# Editing a minibinder against a WYL domain protein

The target was a WYL domain-containing protein from Corynebacterium, or possibly one domain of it: MYQAISGHREINFIHHGAGGTLRRSVEPARLVSINHRWYVHGWDRDRRDWRTFRMDRISDMVVTENRFVPAPLPTGDLVEAIQASFAGDEDSVASNPDTRLVVLELDADPATAASSLHRIDGALEPTSDGTRTRYTALVDSHEWLLTVLVLSDLDFTVLDPPEFRETVARTAQRFGRAL

The starting design was a 65-residue minibinder: SLLFFQFSVSGMSPADKERLYELRRRVRREFRSGRSVEAFARANDRAVDYAEERGVTLTTVIEAN

Predicted complex (target, then binder):
């Protein structure tokens, strides 16, 4: 499965769903674990839609010779798509109203950013010029993330969401009053 | 690349969060090494177990580099 994702190869498999057993042609984009259960997330060519399939309901999987061009899906849209795919399924386990997606641009290269942010998790992607890093994370608390950023000595710009930008602005104003 | 998402963390202390981060760093190490799918799966299961004991849903995402 990972070789098909990394190689951008279409897969063909039998899916054993609640409505019956059908053969699928899928452009696989991601493997996802939610708790102990694994899923493949990809573009279903037959349905012309993004779908998520339980790995334990797949059989006779074949990696085809067909390559595809992956559609870009930002990390925030990925999380929402995965959660939405499960919402209509009785087996869906994902839901978290306290989860908050944050996107930052860090004024550090990816290696420096990674060593500074080892206390929290997230995706680090080089910017187009390679000197800065786009950081994407799901956090349970904007205040906890801000605490980690303060400790990291990294300079950053908030790209999303506006609520975190407001939190940073209020904190900066409060700290300014301490001078 | 490897991504984690955690949900429903209201019951975790700062110490519990640090322990979860340590477990997730081990998952990243096993993923990068490429030595064993089983070792990666065991490391991920330990992180999931720790999170579940504290009411947290852990999601792990593997995508192309």
């Amino acid at each position: 499965m990972y070789q098909a994702i990394s190689g951008h190869r279409e897969i063909n498999f039998i899916h054993h769903g609640a409505g019956g057993t059908l053969r699928r042609s899928v452009e696989p984009a991601r493997l996802v674990s939610i708790n102990h259960r694994w899923y493949v997330h990809g573009w279903d060519r037959d349905r012309r839609d993004w779908r998520t399939f339980r790995m334990d309901r797949i059989s006779d999987m074949v990696v085809t010779e067909n390559r595809f061009v992956p559609a870009p899906l930002p990390t925030g849209d990925l999380v929402e798509a995965i959660q939405a795919s499960f919402a209509g399924d009785e087996d869906s386990v994902a839901s978290n109203p306290d989860t908050r997606l944050v996107v930052l641009e860090l004024d550090a290269d990816p290696a420096t950013a990674a060593s500074s942010l080892h206390r929290i998790d997230g995706a680090l992607e080089p910017t187009s010029d390679g000197t800065r890093t786009r950081y994407t994370a799901l956090v349970d608390s904007h205040e906890w993330l801000l605490t980690v950023l303060v400790l990291s000595d990294l300079d950053f710009t908030v790209l999303d969401p506006p609520e975190f930008r407001e939190t940073v602005a209020r904190t900066a104003q409060r700290f300014g009053r301490a001078l | 690349s490897l991504l984690f998402f955690q949900f429903s963390v209201s019951g975790m202390s700062p110490a519990d969060k640090e322990r979860l981060y340590e477990l997730r760093r081990r998952v990243r190490r096993e993923f990068r090494s490429g030595r064993s799918v089983e070792a990666f799966a065991r490391a991920n299961d330990r992180a999931v177990d720790y999170a579940e004991e504290r009411g947290v849903t852990l999601t792990t995402v593997i995508e192309a580099n």

At the site, binder strand 2 paired with a target strand through backbone hydrogen bonds to target L31 and S33. Binder helix 2 lay against target N35, H36 and W38, while helix 1 met a separate patch that included target R119, D121 and W144.

All structures here were computed, and every binding outcome is a prediction drawn from a modeled interface rather than a measurement. Each mutant was made from and compared with the reference, meaning the best design so far.

## 1. R28→E

In binder helix 1, R28→E scored below the reference. The arginine had formed a salt bridge with target D121 and a hydrogen bond to the backbone of target G122. Glutamate would probably repel D121, though the mutant could not be placed reliably on the target.

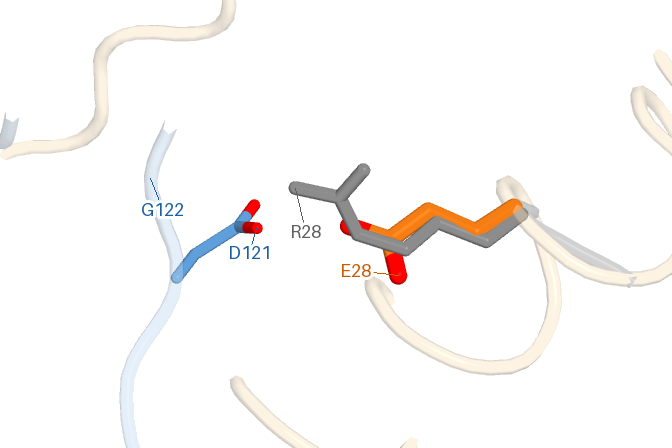
R28→E beside target D121 and G122, with the old side chain gray, the new one orange and target residues blue. Dashes in these pictures mark polar contacts in a single prediction; the discussion ignores those that don't recur across predictions.

## 2. K17→E

Predicted affinity decreased sharply with K17→E, also in helix 1. The lysine had made no lasting target contact and the mutant's placement was uncertain, so contacts did not explain the loss. A negative charge may have been unwelcome near target D140.

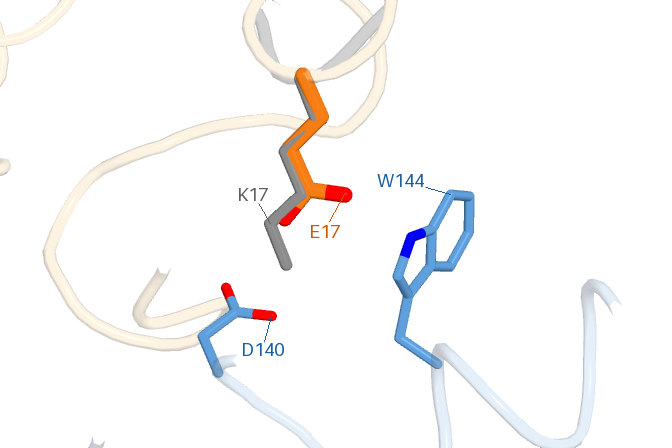
K17→E with target D140 and W144.

## 3. V61→A

The strand 2 edit V61→A brought a large predicted loss. Valine had rested against target R30 and V32. No dependable binding pose emerged, but alanine plausibly covered less surface and supported the strand less well than a β-branched residue.

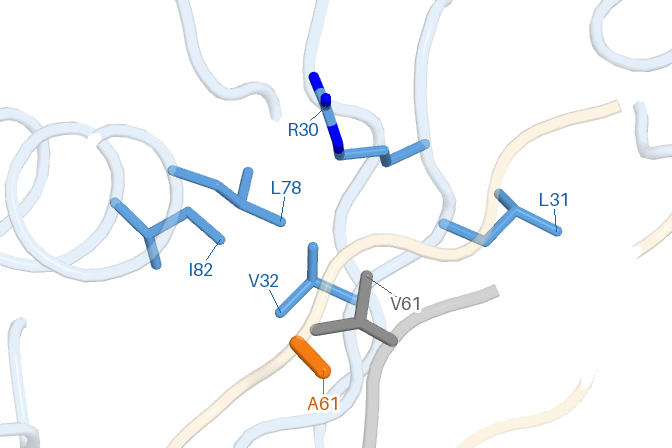
V61→A with target R30, L31 and V32.

## 4. N44→L

With N44→L in helix 2, the mutant scored far below the reference. Asparagine had only grazed target S33 and W38, and the new pose was uncertain. A side chain unable to hydrogen-bond may have been a poor neighbor for that serine.

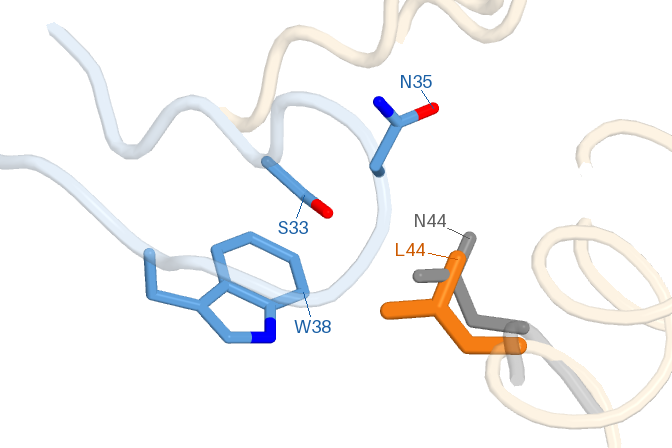
N44→L with target S33, N35 and W38.

## 5. K17→A and D49→K

Together, K17→A in helix 1 and D49→K in helix 2 left predicted affinity about level, and neither was kept. Binder position 17 still had no steady partner, while position 49 gave up its hydrogen bond to target H36. The binder shifted, losing helix 1 packing but bringing S1 onto target Y2 and T59 onto target V79, which may have compensated.

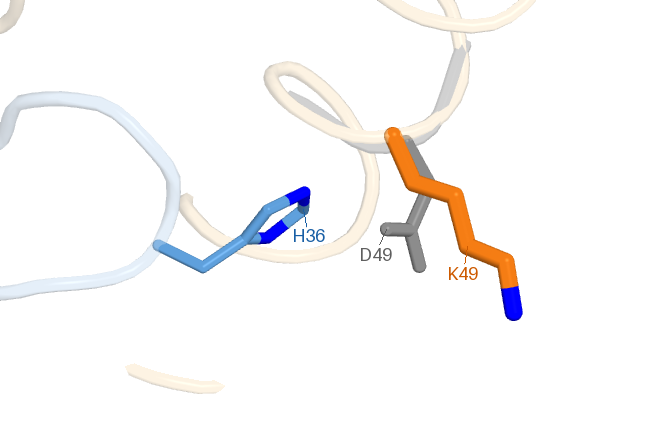
D49→K beside target H36.

## 6. T57→N

T57→N, in the loop before strand 2, gave a predicted loss. Threonine had lightly brushed target I34 and N35, and the mutant had no trustworthy pose. Such faint contacts offered little explanation.

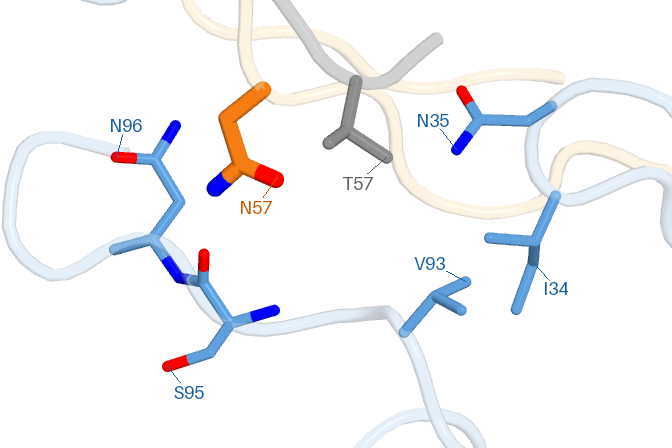
T57→N with target I34, N35, V93, S95 and N96.

## 7. T57→S

At the same position, T57→S scored far below the reference. Again the binder could not be placed with confidence. Serine retains threonine's hydroxyl but, like asparagine, lacks its β-branching, so threonine's shape may have steadied the loop beside target I34 and N35.

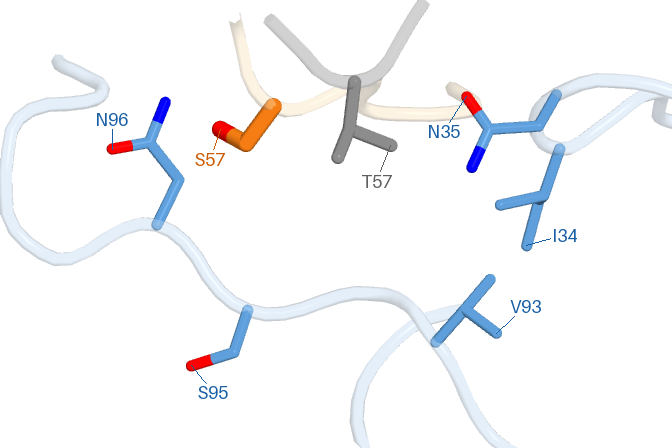
T57→S with target I34, N35, V93, S95 and N96.

## 8. M12→L and K17→H

Predicted affinity increased with M12→L in a loop and K17→H in helix 1, and this mutant became the reference. Neither residue at position 12 held a target contact, and the histidine just reached target L138. In the shifted pose, binder F4 met target R119, while binder Y21 left target R119 and W144 to pack against and hydrogen-bond with target R100. That rearrangement may have helped, but neither edit could be credited alone.

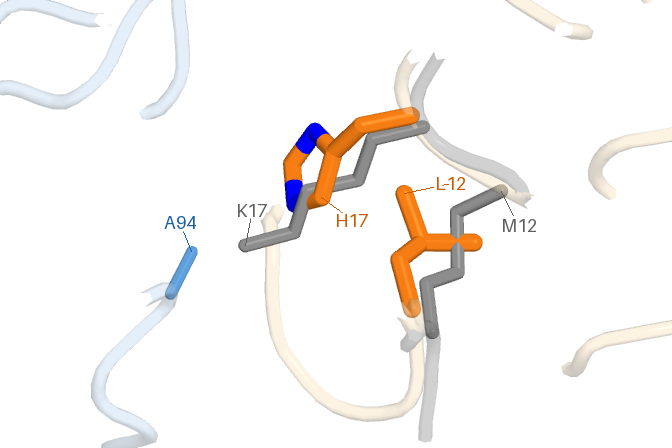
K17→H and M12→L with target A94.

## 9. S10→Y

The loop edit S10→Y decreased predicted affinity. Serine had skimmed target D91, S92 and E125, whereas tyrosine skimmed target S141. The binder moved, and its F4 and Y21 lost their contacts with target R119 and R100, respectively. The bulky ring apparently disturbed the fit without finding a firm seat.

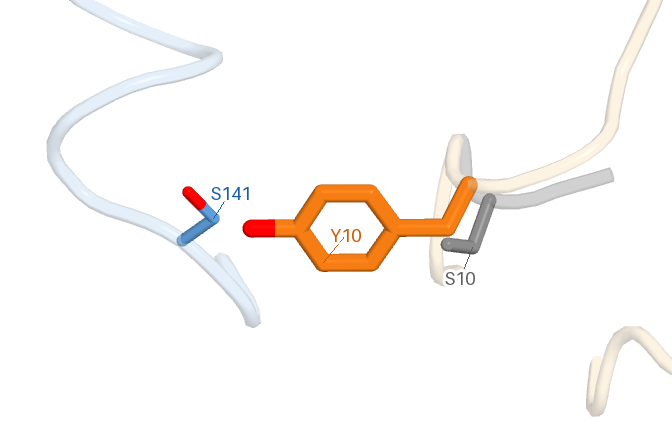
S10→Y beside target S141.

## 10. N44→H

N44→H in helix 2 produced a large predicted gain and was carried forward. In the reference, the asparagine had by now formed a hydrogen bond with target S33. Histidine preserved it and added packing against target W38. As the pose adjusted, binder V48 and E52 engaged target N35, while binder Y21 left target R100.

Histidine's ring is both polar and aromatic, which probably suited a spot between a serine and a tryptophan. Leucine, tried in an earlier background, could not have supplied the hydrogen bond.

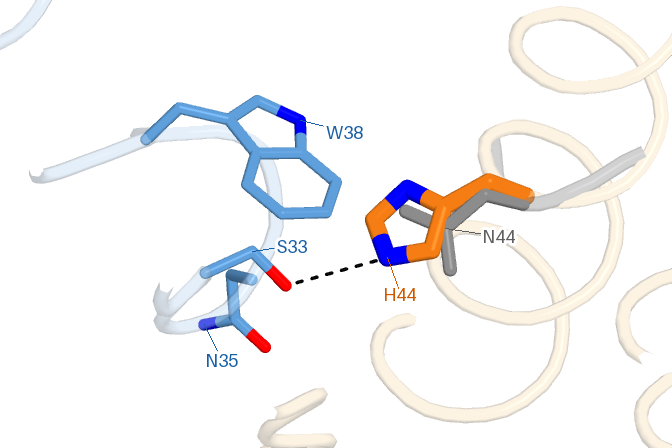
N44→H with target S33, N35 and W38.

## 11. Q6→Y

In strand 1, Q6→Y scored about even with the reference and was not retained. Glutamine had scarcely met target V79. Tyrosine lay against target V79, G122 and A123 and hydrogen-bonded to the G122 backbone. The added contacts brought no predicted benefit, for reasons that remained unclear.

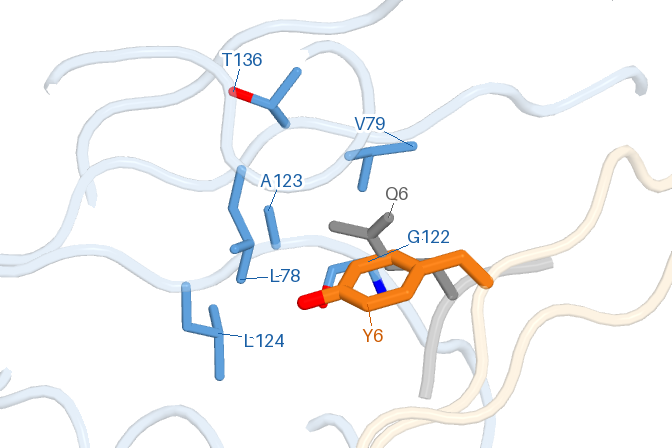
Q6→Y with target V79, G122 and A123.

## 12. V48→D and L58→P

A large predicted loss followed V48→D in helix 2 combined with L58→P in the loop after it. Valine's packing against target N35 and H36 disappeared, as did leucine's backbone hydrogen bonds to N35. In the altered pose, binder H44 and D45 also lost their bonds to target S33 and H36. Proline has no backbone NH to donate and aspartate is costly to bury, so either edit could have been responsible.

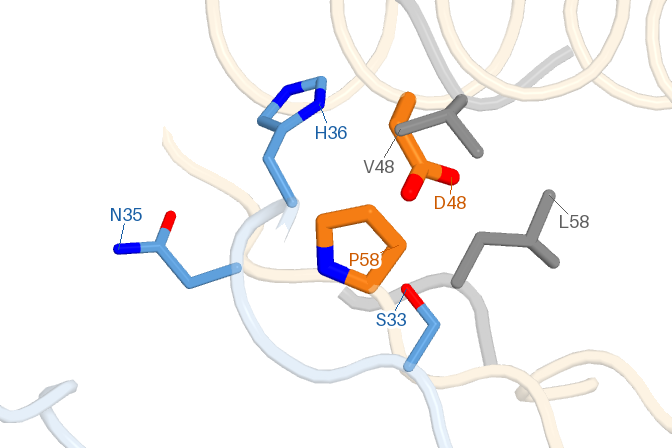
L58→P and V48→D with target S33, N35 and H36.

## 13. F5→L and D45→N

The mutant carrying F5→L in strand 1 and D45→N in helix 2 scored far below the reference. Binder position 5 moved from target D121 to L138, and binder L3 reached target A123. Asparagine kept aspartate's hydrogen bond and packing with target H36. The contacts did not account for so large a loss, and removal of the ring could not be separated from removal of the charge.

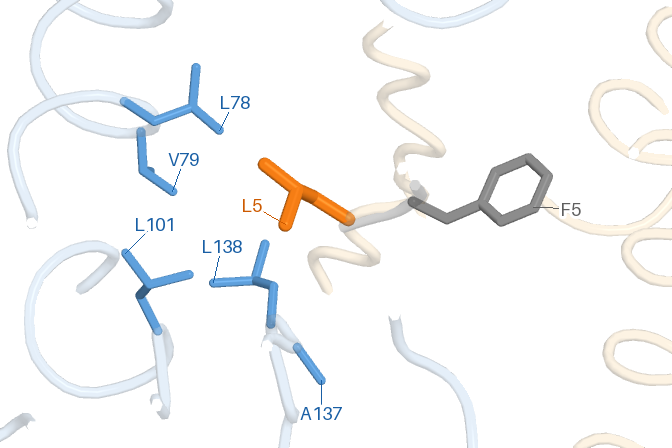
F5→L with target L78, V79, L101, A137 and L138.

## 14. Y21→N

Predicted affinity was essentially unchanged by Y21→N in helix 1, and the reference stood. Tyrosine had leaned on target H118 and R119, whereas asparagine found no stable partner. The pose shifted, and target D121 lost its packing with binder F5 and its salt bridges with binder R24 and R28. This patch seemed to contribute little at that stage.

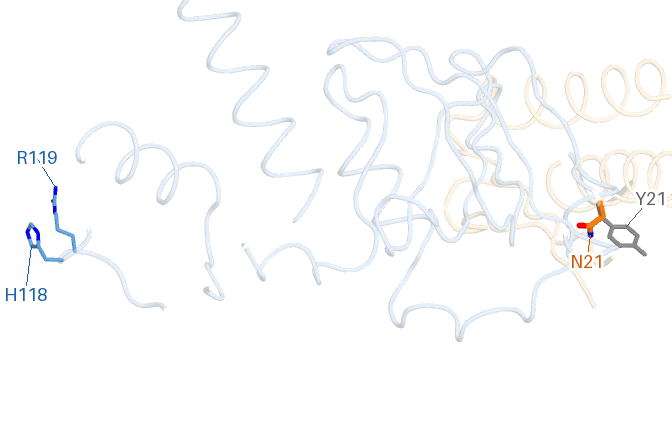
Y21→N with target H118 and R119.

## 15. Y21→K and E52→Q

Pairing Y21→K in helix 1 with E52→Q in helix 2 gave no clear predicted gain or loss, so neither was adopted. Lysine let go of target H118 and R119. Glutamine still lay against target N35 and bonded to H36, but lacked glutamate's hydrogen bond to N35. Binder F5 moved from target D121 to L78 and I82, while binder Q6 bonded to D121 as binder R28 released it. These exchanges may have balanced out.

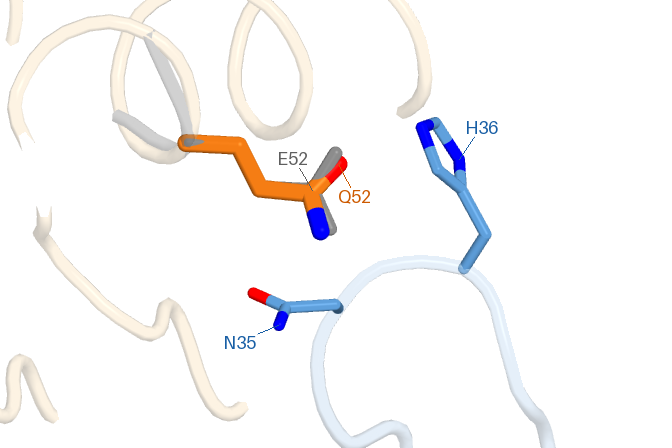
E52→Q with target N35 and H36.

## 16. A64→L

Near the binder's C-terminus, A64→L scored above the reference and was kept. Alanine had touched only target I5. Leucine nestled among target Y2, I5, S6 and P28 through L31, and its backbone hydrogen-bonded to that of target A29. With the accompanying shift, binder N65 engaged target H8 and P70. The larger nonpolar side chain probably filled a hollow between the target's helix and strand, helping extend the strand pairing.

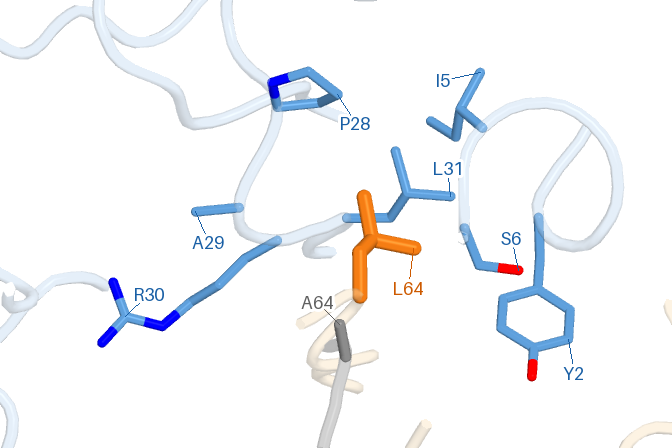
A64→L among target Y2, I5, S6 and P28 through L31.

## 17. R24→Y

R24→Y in helix 1 led to a predicted loss. The arginine no longer had a persistent target contact in the reference, and tyrosine made none. The pose moved, but the contacts left the outcome unexplained.

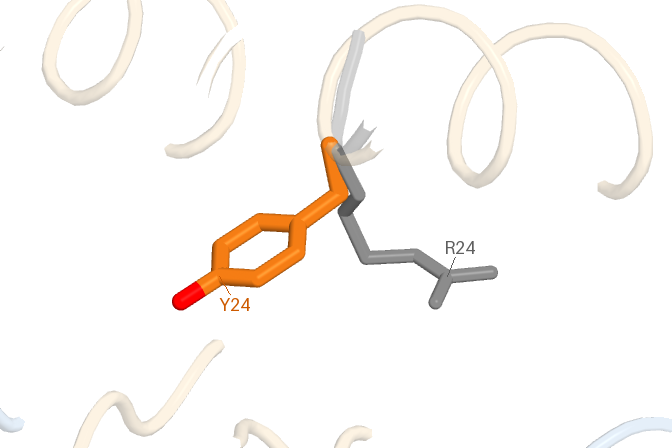
R24→Y, with no target residue close enough to be drawn.

## 18. V48→S

With V48→S in helix 2, predicted affinity decreased. Valine had covered target N35 and H36, while serine reached only H36. Binder E52 traded its hydrogen bond from target N35 to H36, binder H44 lost its bond to target S33, and binder D45 packed on H36 no longer. Valine's nonpolar bulk probably seated the helix, a reading consistent with the earlier mutant containing V48→D.

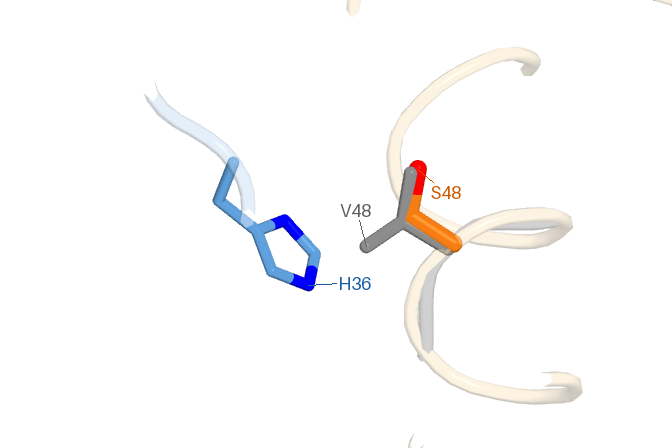
V48→S beside target H36.

## The final design and its lessons

The best design was mutant 16, which carried M12→L, K17→H, N44→H and A64→L. It scored far above the starting design, and its interface was predicted with confidence.

Its sequence was: SLLFFQFSVSGLSPADHERLYELRRRVRREFRSGRSVEAFARAHDRAVDYAEERGVTLTTVIELN

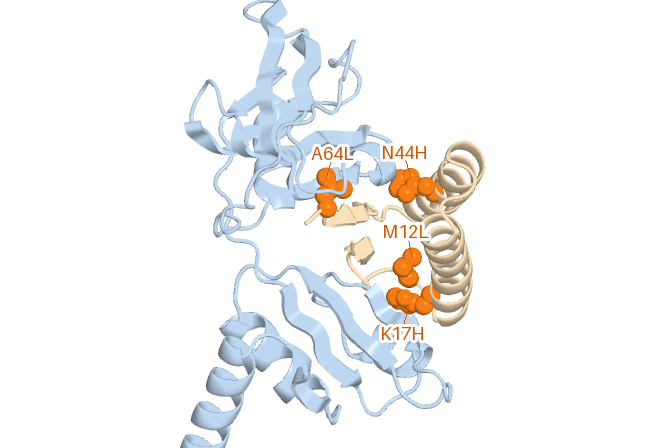
The final complex, with the target pale blue, the binder pale orange and side chains that differ from the start as orange spheres.

The predictions favored a binder whose residues 58 to 64 paired backbone to backbone with target A29 to N35. Nonpolar side chains lined this stretch: V61 against target R30 and V32, I62 (never varied) against target Y2, L31 and W38, and leucine rather than alanine at position 64. On helix 2, they favored a polar aromatic histidine at 44 between target S33 and W38, and a compact nonpolar valine at 48. Binder D45, D49 and E52 added hydrogen bonds to target H36 or N35, although 49 and 52 tolerated change in paired edits.

Helix 1 contacts appeared more dispensable, particularly those of binder Y21, yet the predictions disfavored glutamate at binder positions 17 and 28 and tyrosine at 24 or at loop position 10. Closer to the core of the interface, they argued against leucine at 44, small polar residues at 48, serine or asparagine at 57, alanine at 61 and, less certainly, proline at 58.